Q: What is the target, and how does the starting design sit on it?

A: The target is a MarR family transcriptional regulator from Bacillota, and the design is a 65-residue minibinder. Its first helix makes most of the contacts, while the second reaches a target loop. All structures and outcomes here are computed, and none is measured.

Q: Here is the target sequence: MLTIEEFLRLSNRLREYYGKQIKDRFSEYTFSPNEISILILLQNNTSITTSTQLRVVLGVSKALVSRSVTSLQQKGLITMKKVSENRRISYIELTKEAIPVLEKISIEIDKINQVLFKDIPTKDIQCMIETMNKMNEKIEGAN

And here is the starting binder: MTLREKALQLFHDIQFLFRSIVNVYLREAKEKGILTAEEVEEIKKEVIKKQDKETKKFLEEDEKQ

What happens when binder Glu5 goes to Asn?

A: Glu5, in the first helix, forms a salt bridge with target Arg55 and rests against Val56. The mutation ranks about the same, so the start remains the reference, the design to beat. Asn keeps only the Val56 contact, suggesting the bridge is dispensable here.

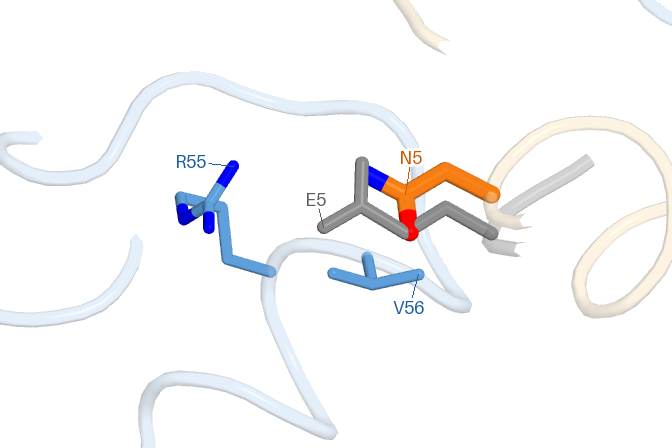
Glu5 to Asn beside target Arg55 and Val56, with the old side chain gray, the new one orange and target residues blue. Each close-up shows one of several predicted models, with close polar atoms joined by dashes; the description keeps to bonds found in a majority of the models.

Q: What about Phe18 to Tyr with Ile21 to Leu?

A: Both face target helices: Phe18 touches Ile129, Met132 and Asn133, and Ile21 touches Phe117, Ile125, Met128 and Ile129. The pair ranks far better and becomes the reference. Those contacts persist, and Tyr adds a hydrogen bond to Asn133. That bond or Leu's shape may help, but this step cannot separate them.

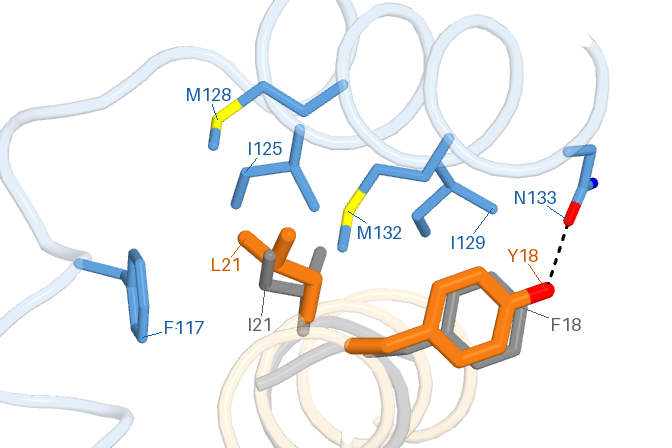
Phe18 to Tyr and Ile21 to Leu, with target Phe117, Ile129 and Asn133.

Q: And Asn23 to Glu?

A: Asn23 grazes target Asp110. The mutation is computed to be unfavorable. Glu hydrogen-bonds to target Asn113 but puts a negative charge beside Asp110, and repulsion probably outweighs the gain.

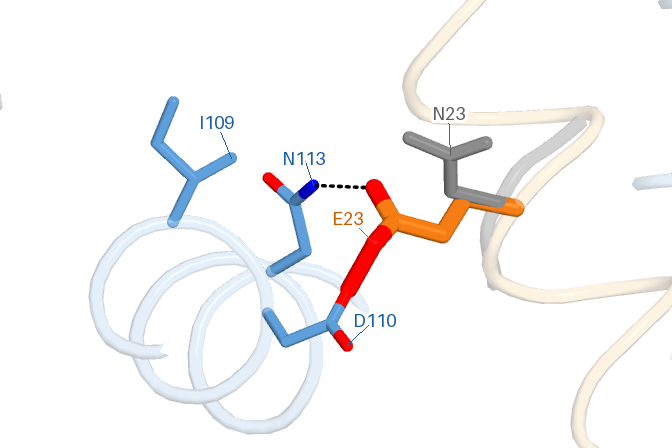
Asn23 to Glu near target Asp110 and Asn113.

Q: How does Phe16 to Tyr fare?

A: Phe16 lies against target Tyr18 and Ile109. The modelled interaction gets much weaker. The ring trades Ile109 for target Arg15, and binder Ser20 loses its hydrogen bond to target Asn113. The added hydroxyl may force the ring to shift.

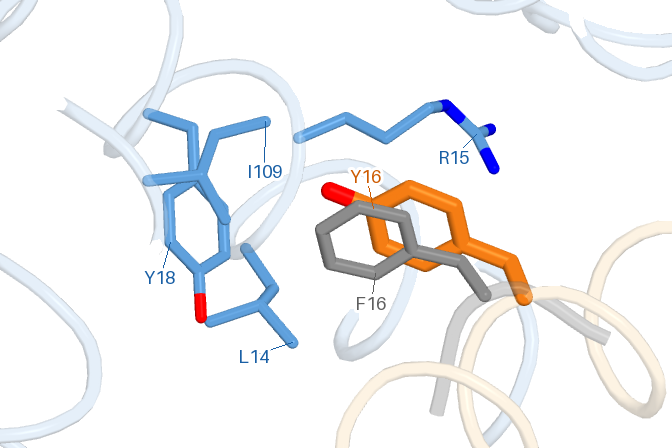
Phe16 to Tyr with target Arg15, Tyr18 and Ile109.

Q: What does Ser20 to Asn do?

A: Ser20 hydrogen-bonds to target Asn113. This variant underperforms in silico. Asn keeps the bond and adds packing on the same residue, so the contacts do not explain the drop.

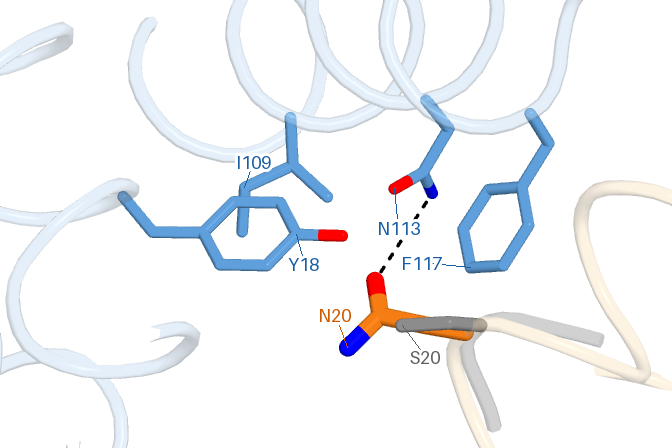
Ser20 to Asn near target Asn113 and Phe117.

Q: On the second helix, what about Asp52 to Tyr with Leu59 to Met?

A: Asp52 touches target loop residues Asn45 and Thr46 and hydrogen-bonds to Thr46 and Ser47, backbone included. Leu59 touches target Ser47 and Gln53. Together the mutations rank worse. Tyr keeps only packing on Thr46, and Met only Gln53, so a looser hold on the loop is a plausible cause.

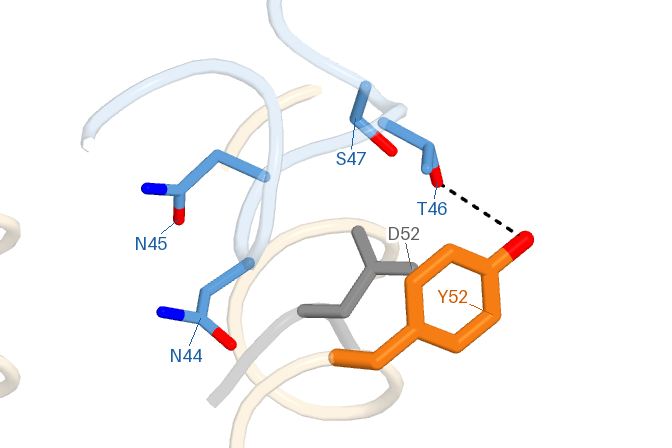
Asp52 to Tyr beside target Asn45, Thr46 and Ser47.

Q: And Glu5 to Val with Gln51 to Ser?

A: In this comparison Glu5 has no lasting contact, and Gln51 just brushes target Asn45. The pair is predicted to impair binding greatly. Val skims target Val56, and Ser has no stable partner. The contacts say little, though both new residues generally favor helices less, and the binder's Ser20 loses its hydrogen bond.

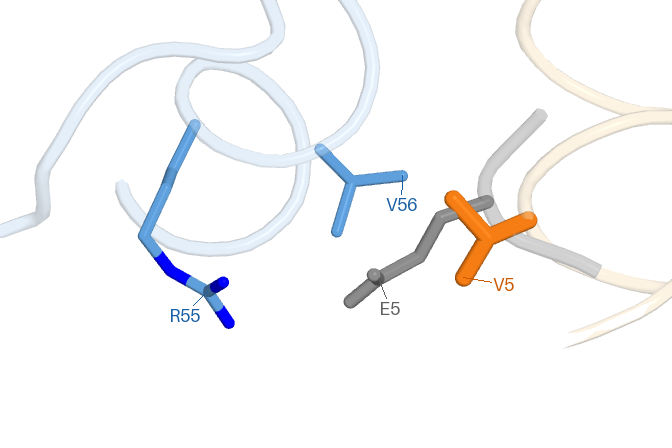
Glu5 to Val near target Arg55 and Val56.

Q: What comes of Leu21 to Ala?

A: Leu21 sits among target Phe117, Ile125, Met128 and Ile129. Ala ranks worse. It no longer reaches Ile125 and probably leaves this hydrophobic patch underfilled.

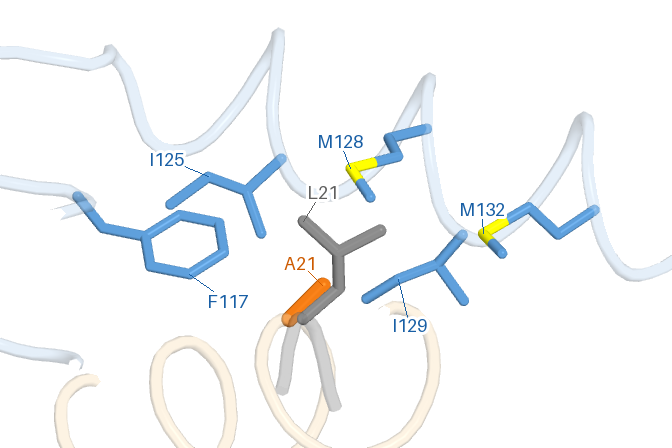
Leu21 to Ala among target Phe117, Ile125, Met128 and Ile129.

Q: How about Lys6 to His with Lys50 to Leu?

A: Lys6 forms a salt bridge with the target's Glu5 and touches its Leu8, while Lys50 grazes target Asn136 and Glu140. The modelled interaction gets weaker. His keeps only Leu8, and Leu50 makes no consistent contact. Removing positive charge near either acidic residue could be responsible.

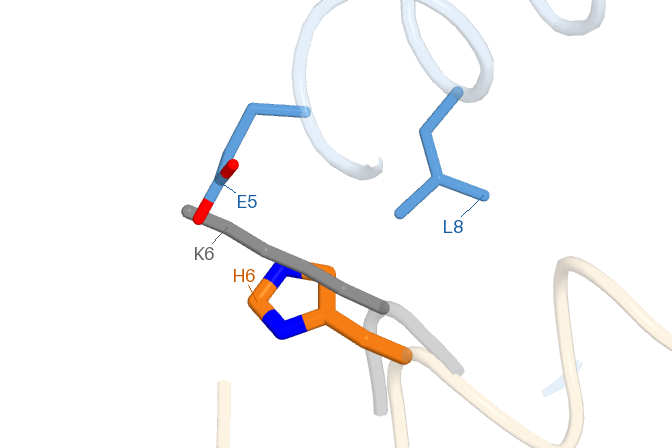
Lys6 to His beside target Glu5 and Leu8.

Q: And Lys50 to Ser alone?

A: Lys50 has only its glancing contacts with target Asn136 and Glu140. The change is computed to be unfavorable. Ser holds neither, perhaps giving up attraction to Glu140 or some helix stability.

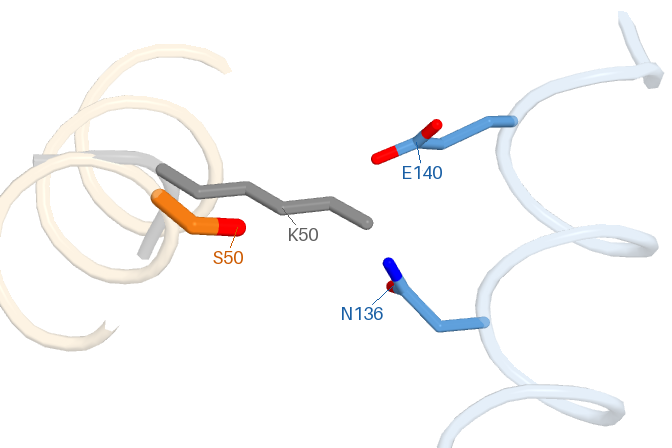
Lys50 to Ser near target Asn136 and Glu140.

Q: Back on the first helix, what does Val24 to Phe do?

A: Val24 rests on target Phe117. The variant underperforms in silico. Phe also reaches target Asn113 and Gln114, but binder Ser20 loses its bond to Asn113, so the ring may crowd this spot.

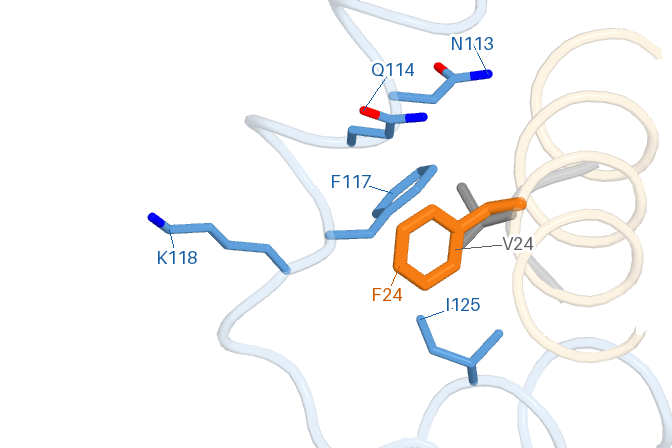
Val24 to Phe with target Asn113, Gln114 and Phe117.

Q: What about Asp52 to Arg?

A: Asp52 holds the target loop through hydrogen bonds to Thr46 and Ser47. Arg is predicted to improve binding and joins Tyr18 and Leu21 in the reference. It gives up those bonds, still touches Thr46 and bonds to the backbone of target Gln43, while binder Arg19 meets target Asn44. Its longer reach may offer a better anchor.

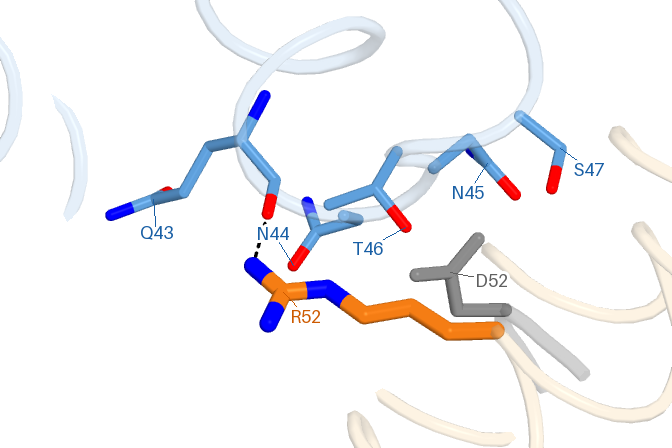
Asp52 to Arg beside target Gln43, Thr46 and Ser47.

Q: And Glu5 to Gln with Arg52 to Asp?

A: Glu5 pairs with target Arg55 and touches Val56; Arg52 engages target Gln43 and Thr46. This step ranks far worse. Gln loses the salt bridge, and Asp swaps the Gln43 bond for its earlier loop contacts. The reversal likely explains part of the drop, with Gln's share uncertain.

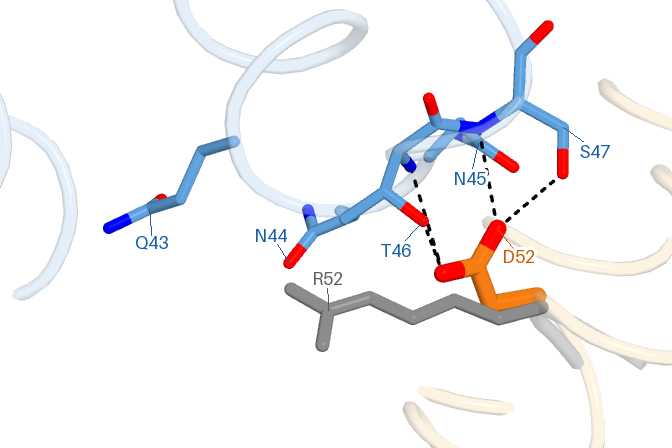
Arg52 to Asp beside target Gln43, Thr46 and Ser47.

Q: What if Glu5 to Gln comes with Ser20 to Asn?

A: Glu5 contacts target Arg55 and Val56, and Ser20 bonds to target Asn113. The combination is predicted to impair binding. Gln again loses the bridge, while Asn keeps the bond. Asn20 is unfavorable alone, so it may account for the result.

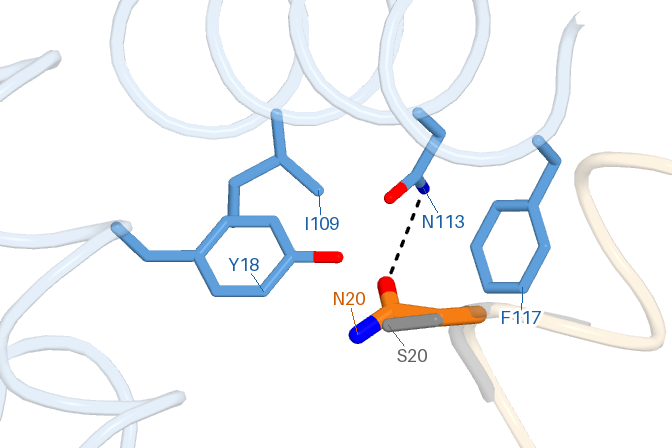
Ser20 to Asn near target Tyr18 and Asn113.

Q: How does Arg52 to Tyr fare?

A: Arg52 bonds to the target's Gln43 backbone and leans on Thr46. The modelled interaction becomes much weaker. Tyr instead touches and hydrogen-bonds to target Ser47, and binder Thr55 loses contact with target Ile48. A rigid ring seems a poor fit for this loop.

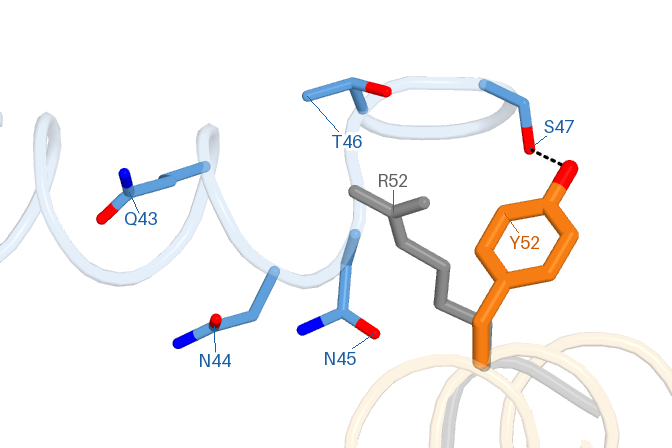
Arg52 to Tyr with target Gln43, Thr46 and Ser47.

Q: What about Gln9 to His with Ser20 to Ala?

A: Gln9 touches target Arg15 and Val57 and bonds to the Val56 backbone; Ser20 bonds to target Asn113. The pair ranks worse. His bonds to target Arg15 and touches Gly59, while Ala makes only faint contacts. Both original hydrogen bonds disappear, and either loss could matter.

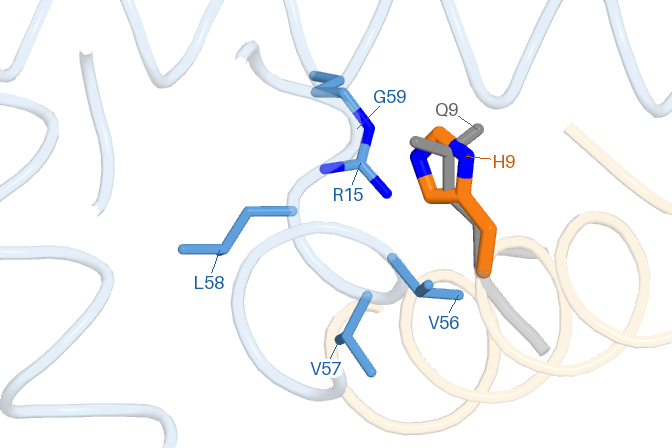
Gln9 to His near target Arg15, Val56 and Gly59.

Q: And Glu28 to Arg?

A: Glu28, in the first helix, hydrogen-bonds to target Thr122. Arg outperforms it in silico and is carried forward. It keeps that bond and adds others to the backbone of target Phe117 and Ile120, probably because it can donate hydrogen bonds to carbonyls, which Glu cannot.

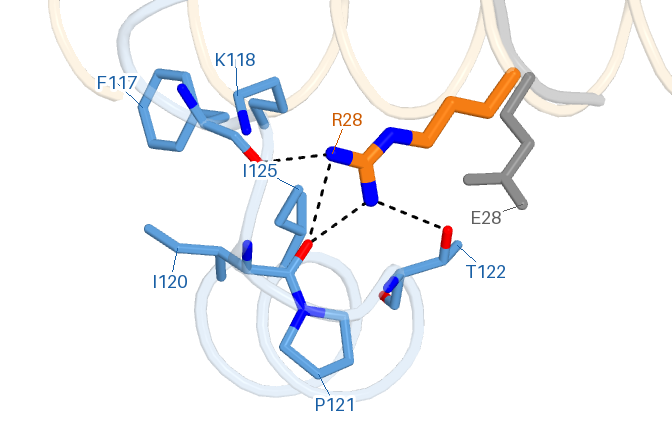
Glu28 to Arg with target Phe117, Ile120 and Thr122.

Q: Which design ranks best overall?

A: The one combining Phe18 to Tyr, Ile21 to Leu, Glu28 to Arg and Asp52 to Arg. It ranks far better than the start, and its interface is predicted with confidence.

Its sequence is: MTLREKALQLFHDIQFLYRSLVNVYLRRAKEKGILTAEEVEEIKKEVIKKQRKETKKFLEEDEKQ

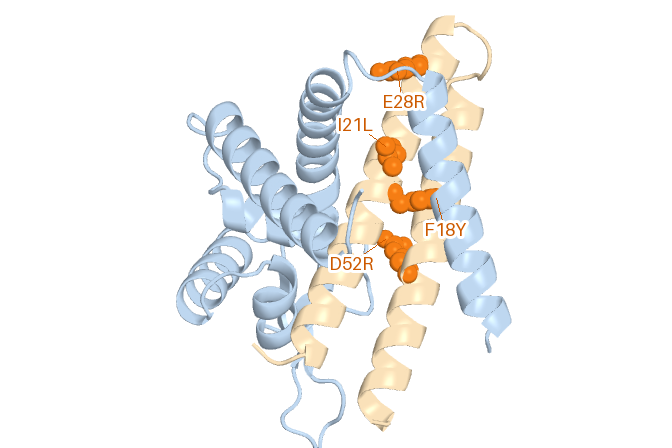
The final complex, with the target pale blue, the binder pale orange and side chains that differ from the start as orange spheres.

Q: So what does this target want from a binder?

A: The predictions favor a helix covering the hydrophobic patch around target Phe117 and Ile129, with a Leu-sized side chain at binder position 21 and Tyr at 18, a pair whose gain is only seen jointly. They also favor Arg at 28 and 52, each reaching target backbone in or beside a loop.

Elsewhere on the binder, they favor keeping Phe16 without a hydroxyl, compact Ser20 and Val24, and Lys50. The case for Lys6 and Gln9 rests on paired mutations, and position 5 tolerates Asn in the starting design. They disfavor Glu at 23 beside target Asp110, Ala at 21, and aromatic bulk at 24 or 52.